Scientist: The target is a DUF736 family protein: MATIGTFTSTESGFTGSIRTLALNVKARIVRVETPSDKGPHFRIYAGSVELGAAWQKRSSESDRDYLSVKLDDPSFPAPIYATLAEVDGEEGLQLIWSRPNRD

The starting nanobody, numbered sequentially, is: QVQLQESGGGLVQAGGSLRLSCAASGSISGFLTLTWYRQAPGKQREWVATMFSGGSTNYASSVEGRFTLSRDNAKNTVYLQMNSLKPEDTAVYYCNLLRGGINYWGQGTQVTVSS

Folding the sequences together gives this model.
Amino acid sequence: MATIGTFTSTESGFTGSIRTLALNVKARIVRVETPSDKGPHFRIYAGSVELGAAWQKRSSESDRDYLSVKLDDPSFPAPIYATLAEVDGEEGLQLIWSRPNRD
Amino acid sequence: QVQLQESGGGLVQAGGSLRLSCAASGSISGFLTLTWYRQAPGKQREWVATMFSGGSTNYASSVEGRFTLSRDNAKNTVYLQMNSLKPEDTAVYYCNLLRGGINYWGQGTQVTVSS
Repeated sequence: MATIGTFTSTESGFTGSIRTLALNVKARIVRVETPSDKGPHFRIYAGSVELGAAWQKRSSESDRDYLSVKLDDPSFPAPIYATLAEVDGEEGLQLIWSRPNRD
Repeated sequence: QVQLQESGGGLVQAGGSLRLSCAASGSISGFLTLTWYRQAPGKQREWVATMFSGGSTNYASSVEGRFTLSRDNAKNTVYLQMNSLKPEDTAVYYCNLLRGGINYWGQGTQVTVSS
């Protein structure tokens, strides 16, 4: 697991940064005012570039809400999936990535 | 299915205090955020303060040190204590809750700070 970003509230959703060896961007997570049933609840931007989307979910294990985040760009070899959630002892929301296990 | 009701607004002189309440009609446990916004006439809505479910808080720089969030879980209510109020704090204050995959808004409460 790695924290690859930190986010706090803004007028339209959240703002923060995403930092990996390949990414170092300021990002905005912007609320979709009227989401479709299966569409994203938020869209994610770096400047004018749409970097990804997020869906608000609730963990049955912790009984807490989080955002399920997908980052995707033609320059990525594969989409990046992460969780934006509150972490005890940390301020704001943390963007958490983990390497998937492959069988 | 959750309804939010703000209260505690009113008219106050500069330097005074008000406590706003955001009362939910049901459980707010495990929410992603509970946020206060404000909007003055002719201006864009401004973020004021956010509480995360674990109790951590963030404040806009314009209010930090003067405003304090707190909560009463038994009443499903979050409070915004506003001290050292200034005329520039005059606005309609809205509470917003992200919980259960849903984005809830209250109707707003007016705060007017006279000089």

Colleague: All structures and binding effects here are computed, not measured.

Scientist: What comes of changing the binder's phenylalanine 31 to leucine and leucine 32 to tyrosine?

Colleague: In CDR1, Phe31 grazes the target, while Leu32 rests against target Asp65, Leu67 and Leu93. Predicted affinity decreases sharply. No reliable pose emerges, so contacts cannot explain why.

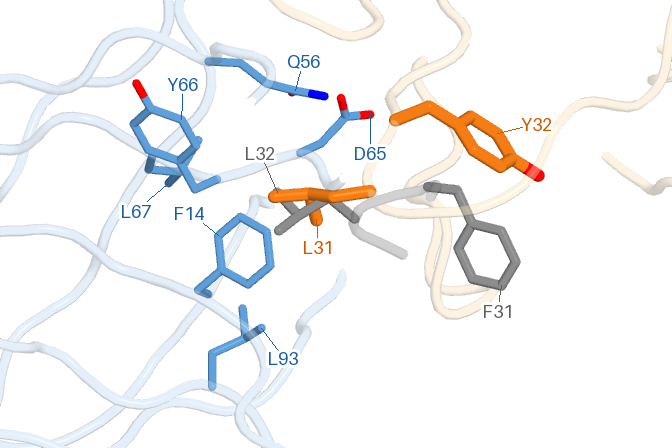
Phenylalanine 31 to leucine and leucine 32 to tyrosine appear near target Leu67, with old side chains gray, new ones orange and target residues blue. In every panel, a dashed line is a polar contact in that particular model; a bond that most other predictions lack is treated as absent in the text.

Scientist: And phenylalanine 52 to tyrosine with serine 56 to arginine?

Colleague: In CDR2, Phe52 lies against target Glu86, Gly92 and Leu93, and Ser56 skims the same acidic loop. Computed binding goes up greatly, making this the template for further edits. Tyr52 keeps those contacts, while Arg56 hydrogen-bonds to target Glu90's backbone and forms a salt bridge with Glu91. Complementary charge probably helps, though neither edit is isolated.

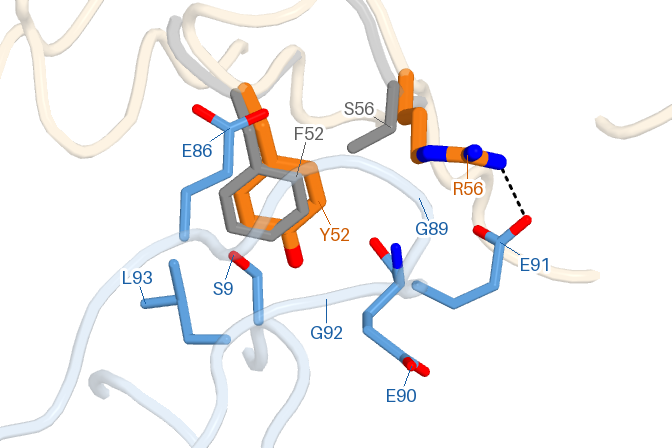
Phenylalanine 52 to tyrosine and serine 56 to arginine face target Glu86 and Glu91.

Scientist: What about threonine 33 to isoleucine and serine 53 to glycine?

Colleague: Thr33 touches target Phe14, and Ser53's backbone bonds to target Glu86. The modelled interface deteriorates. Both contacts survive, so the cost may lie elsewhere, including binder Arg45's lost salt bridge with target Glu33.

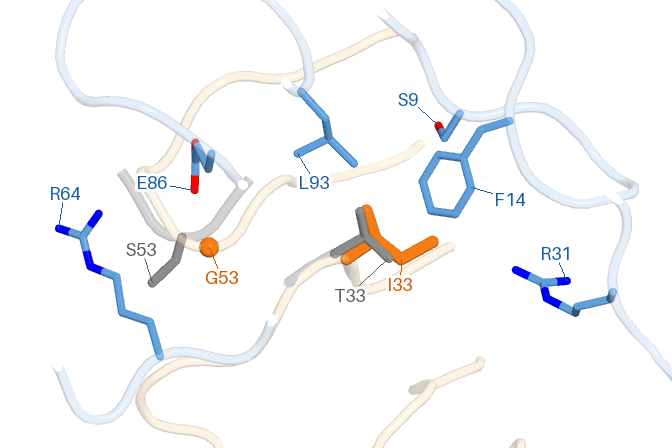
Threonine 33 to isoleucine and serine 53 to glycine appear with target Phe14 and Glu86.

Scientist: Glycine 30 to glutamate and arginine 99 to asparagine?

Colleague: Gly30's backbone bonds to target Arg58 and Asp65, and CDR3's Arg99 sits near that like-charged arginine. Computed binding goes down steeply, leaving no dependable pose to interpret.

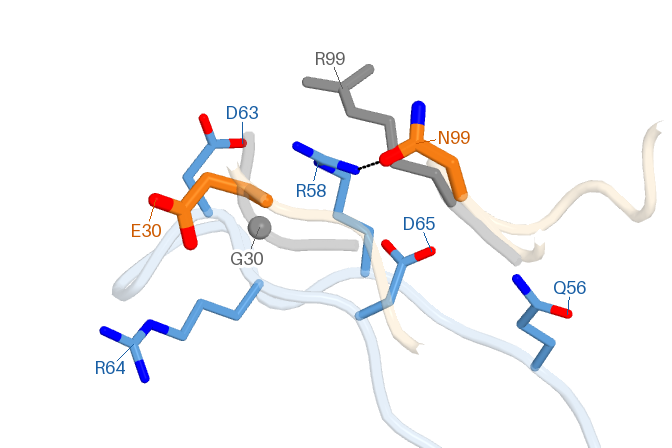
Glycine 30 to glutamate and arginine 99 to asparagine appear near target Arg58.

Scientist: How do glycine 54 to lysine and asparagine 103 to serine fare?

Colleague: Gly54's backbone bonds to target Glu86, while Asn103 makes little contact. Predicted affinity increases, and both edits join the template. Lys54 keeps that bond and adds packing and a salt bridge with target Asp88, plausibly outweighing repulsion from target Arg64. Ser103 stays peripheral, but binder Trp105 now meets target Arg31.

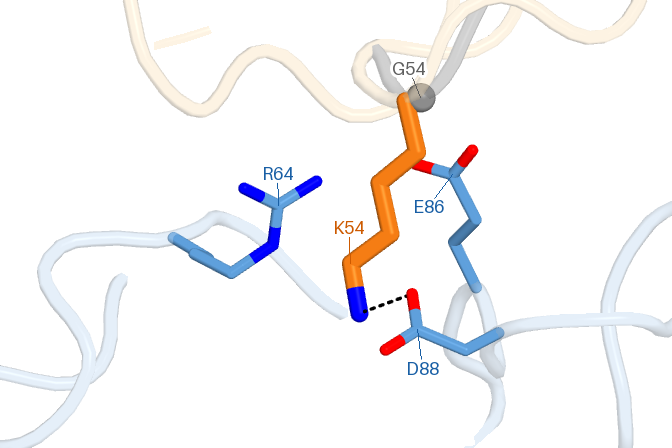
Glycine 54 to lysine is shown with target Arg64, Glu86 and Asp88.

Scientist: Serine 53 to leucine with glycine 100 to tyrosine?

Colleague: Ser53 bonds to target Arg64 and Glu86, and Gly100's backbone to target Asp65. The modelled interface deteriorates badly. The larger side chains may not fit, but without a trustworthy pose that is a guess.

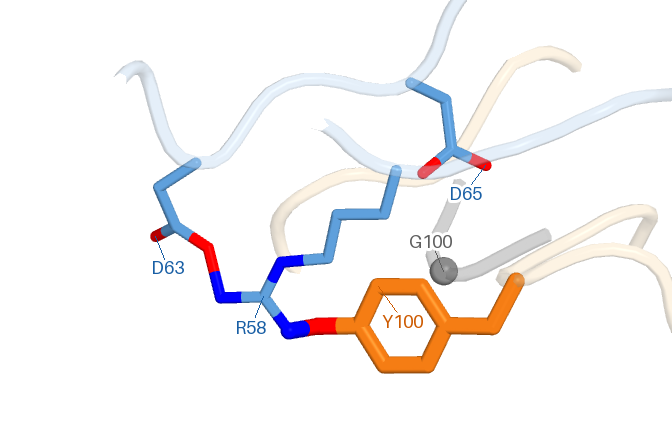
Glycine 100 to tyrosine is drawn beside target Arg58 and Asp65.

Scientist: What follows from arginine 99 to tyrosine and isoleucine 102 to threonine?

Colleague: Arg99 still neighbours target Arg58, and Ile102's backbone bonds to target Gln56. Computed binding goes up, so the template takes both. Tyr99 packs against that arginine, and Thr102 retains the bond. Trading repulsion for packing is a likely reason, though the edits' shares are unknown.

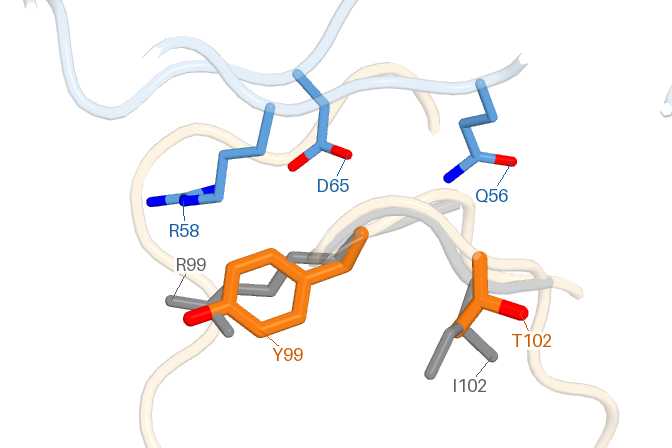
Arginine 99 to tyrosine and isoleucine 102 to threonine appear with target Gln56 and Arg58.

Scientist: Phenylalanine 31 to asparagine and threonine 33 to serine?

Colleague: Phe31 brushes target Arg58 and Asp65, while Thr33 leans on target Phe14. This step brings a large decrease in predicted affinity. Asn31 remains marginal, and Ser33 swaps its packing for a hydrogen bond to target Ser9. Losing nonpolar surface may be the cost.

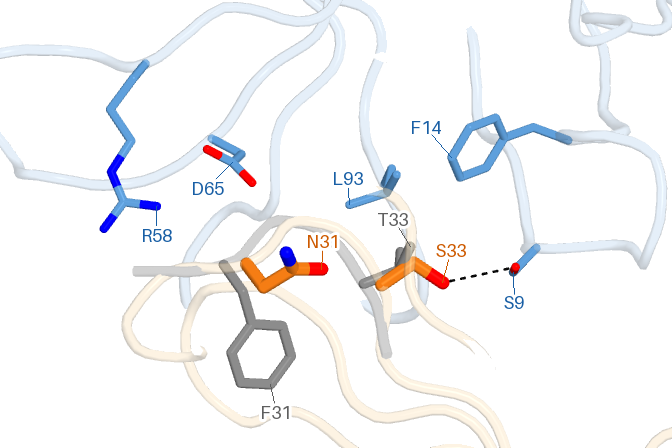
Phenylalanine 31 to asparagine and threonine 33 to serine appear with target Ser9, Phe14 and Arg58.

Scientist: And glycine 55 to asparagine with tyrosine 99 to lysine?

Colleague: Gly55 scarcely reaches target Glu86, and Tyr99 lies against target Arg58. Computed binding goes far down. The pose is uncertain, though lysine could restore the earlier repulsion.

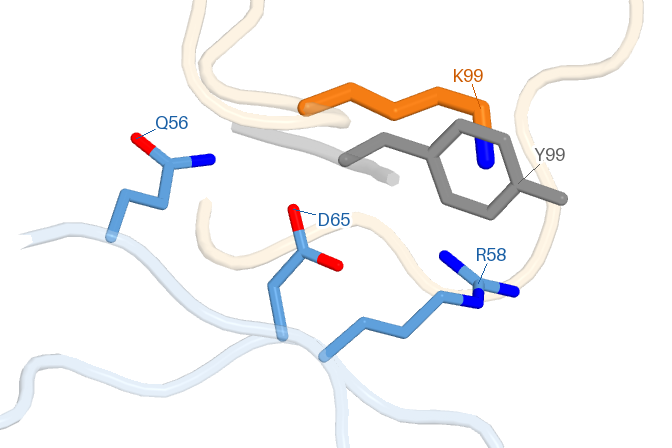
Tyrosine 99 to lysine is shown near target Arg58.

Scientist: What of glycine 30 to tyrosine and serine 103 to aspartate?

Colleague: Gly30 shares a backbone hydrogen bond with target Asp65, and Ser103 grazes target Gln56. The modelled interface deteriorates markedly. Tyr30 keeps the bond and packs against target Arg64, while Asp103 forms a salt bridge with target Arg31. Binder Lys54 loses its own packing against Arg64, but the contacts explain the drop poorly.

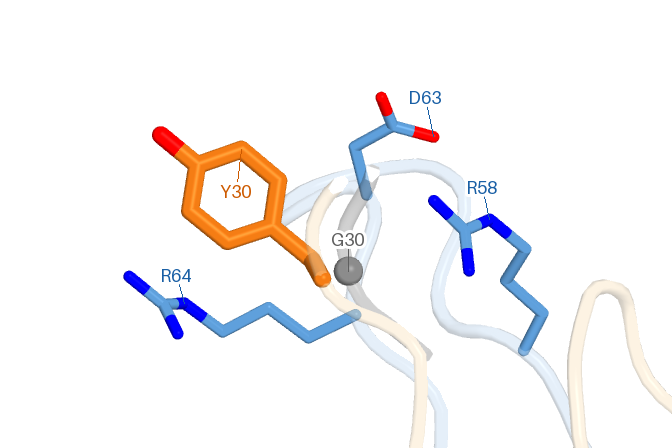
Glycine 30 to tyrosine appears beside target Arg58 and Arg64.

Scientist: Serine 29 to aspartate and glycine 100 to aspartate?

Colleague: Their backbones bond to target Arg58 and Asp65, respectively. Predicted affinity is about level, and the template stays. Both bonds persist, and Asp100 touches target Arg58. Relying on backbone atoms may explain this tolerance.

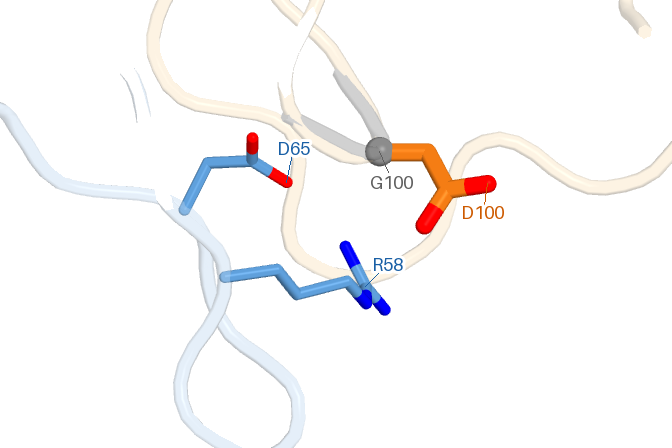
Glycine 100 to aspartate is drawn with target Arg58 and Asp65.

Scientist: How about threonine 35 to tyrosine and arginine 56 to glutamate?

Colleague: Thr35 hardly meets target Ser9, whereas Arg56 pairs with target Glu91. Computed binding goes down heavily. Tyr35 reaches target Arg31, but Glu56 puts negative charge beside the acidic loop, probably turning attraction into repulsion.

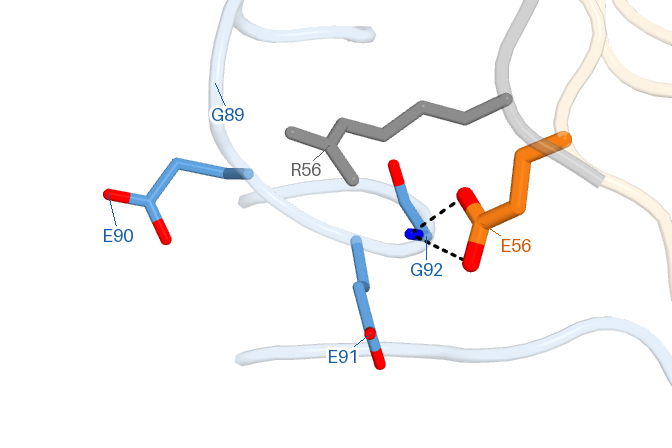
Arginine 56 to glutamate faces target Glu90 and Glu91.

Scientist: Serine 53 to glycine, now with leucine 98 to phenylalanine?

Colleague: Ser53 bonds to target Glu86, and Leu98 contacts target Phe14 and Gln56. The modelled interface holds roughly steady, leaving the template as it is. Gly53 keeps its bond, while Phe98 trades target Phe14 for Asp65, Tyr66 and Leu67. Gains and losses may cancel.

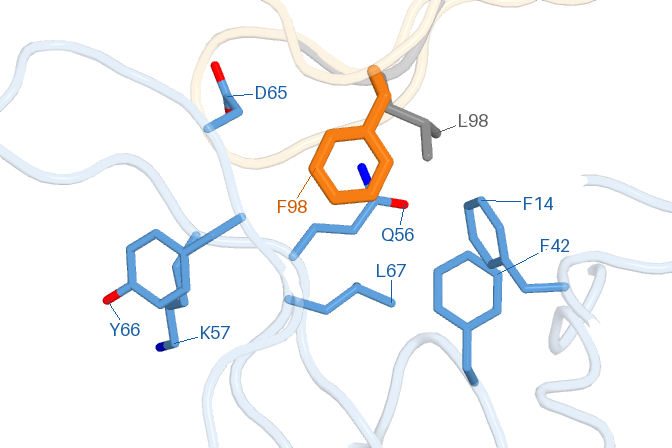
Leucine 98 to phenylalanine appears among target Phe14, Gln56 and Leu67.

Scientist: And lysine 54 to asparagine with asparagine 58 to serine?

Colleague: Lys54 pairs with target Asp88, and binder Asn58 bonds to target Glu91. Computed binding barely moves, and neither edit is kept. Ser58 has no steady contact and the salt bridge disappears. Asn54 perhaps compensates by adding a bond to target Glu86 and ending the repulsion from target Arg64.

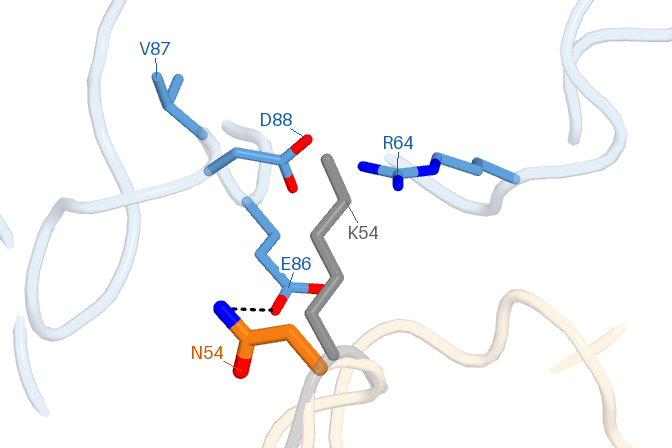
Lysine 54 to asparagine is shown with target Glu86 and Asp88.

Scientist: What do serine 53 to arginine and leucine 98 to methionine do?

Colleague: Ser53 still holds target Glu86 by a backbone bond, and Leu98 touches target Phe14 and Gln56. Predicted affinity decreases. Met98 extends to target Phe42 and Leu67. Arg53 exchanges the backbone bond for a salt bridge but approaches the target's positive Arg64, which may offset the gains.

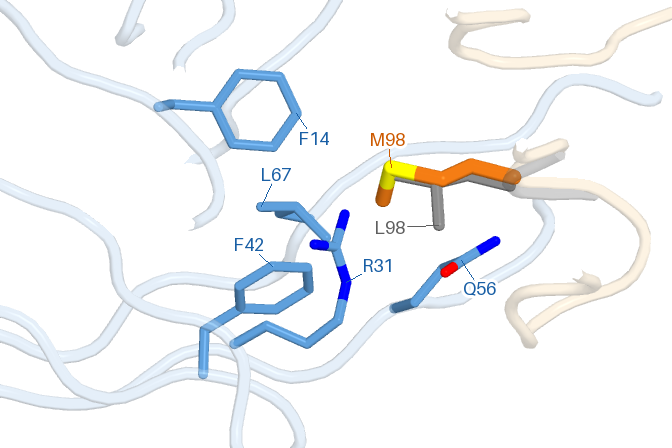
Leucine 98 to methionine appears near target Phe14, Phe42 and Leu67.

Scientist: Glycine 30 to leucine and arginine 56 to lysine?

Colleague: Gly30 bonds to target Asp65, and Arg56 lies along target Gly89, Glu90 and Glu91. In this step the modelled interface deteriorates severely. Leu30 meets target Arg58, Asp63 and Arg64 but loses the original bond, while Lys56 makes no salt bridge. Either loss could be responsible.

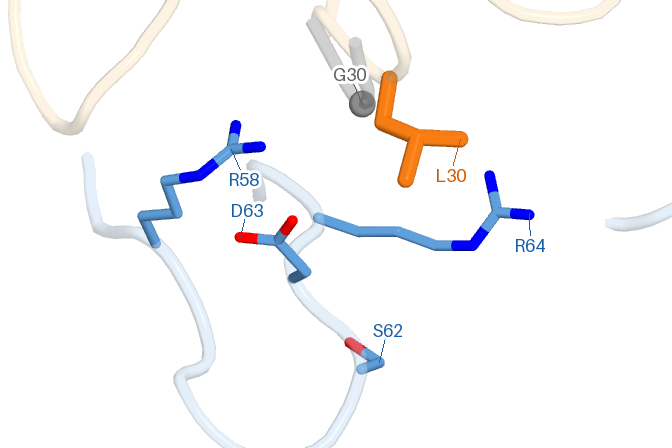
Glycine 30 to leucine is drawn near target Asp63 and Arg64.

Scientist: Which design comes out best?

Colleague: The template carrying Tyr52, Lys54, Arg56, Tyr99, Thr102 and Ser103, whose predicted affinity is far above the start's: QVQLQESGGGLVQAGGSLRLSCAASGSISGFLTLTWYRQAPGKQREWVATMYSKGRTNYASSVEGRFTLSRDNAKNTVYLQMNSLKPEDTAVYYCNLLYGGTSYWGQGTQVTVSS

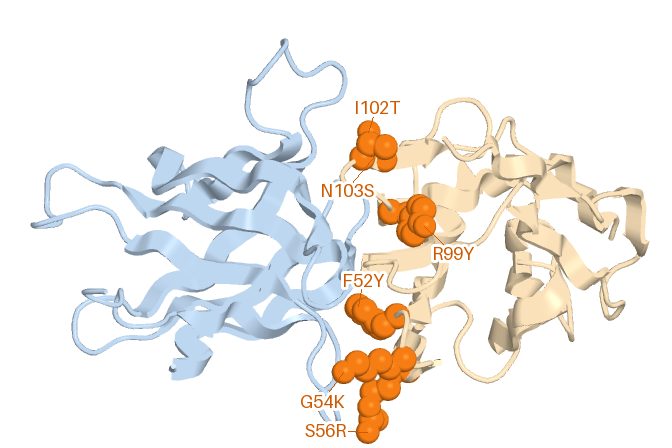
The final complex shows the target pale blue, the binder pale orange and the changed side chains as orange spheres.

Scientist: So what does this target want from a binder?

Colleague: The predictions favor a CDR2 that complements the target's acidic loop from Glu86 to Glu91: an aromatic ring at 52, arginine at 56, and lysine or asparagine at 54. They favor binder Leu32, Thr33 and Leu98 against the nonpolar patch of target Phe14, Leu67 and Leu93, and an uncharged tyrosine at 99 against target Arg58. Backbone bonds from binder positions 30, 100 and 101 hold target Asp65, while framework Tyr37 and Trp47 cover the area around target Glu11.

They disfavor replacing binder Gly30, Phe31 or Thr33, bulk at 53, negative charge at 56 and positive charge at 99. Because the edits come in pairs, each preference remains an inference, and extra contacts alone do not guarantee better computed binding.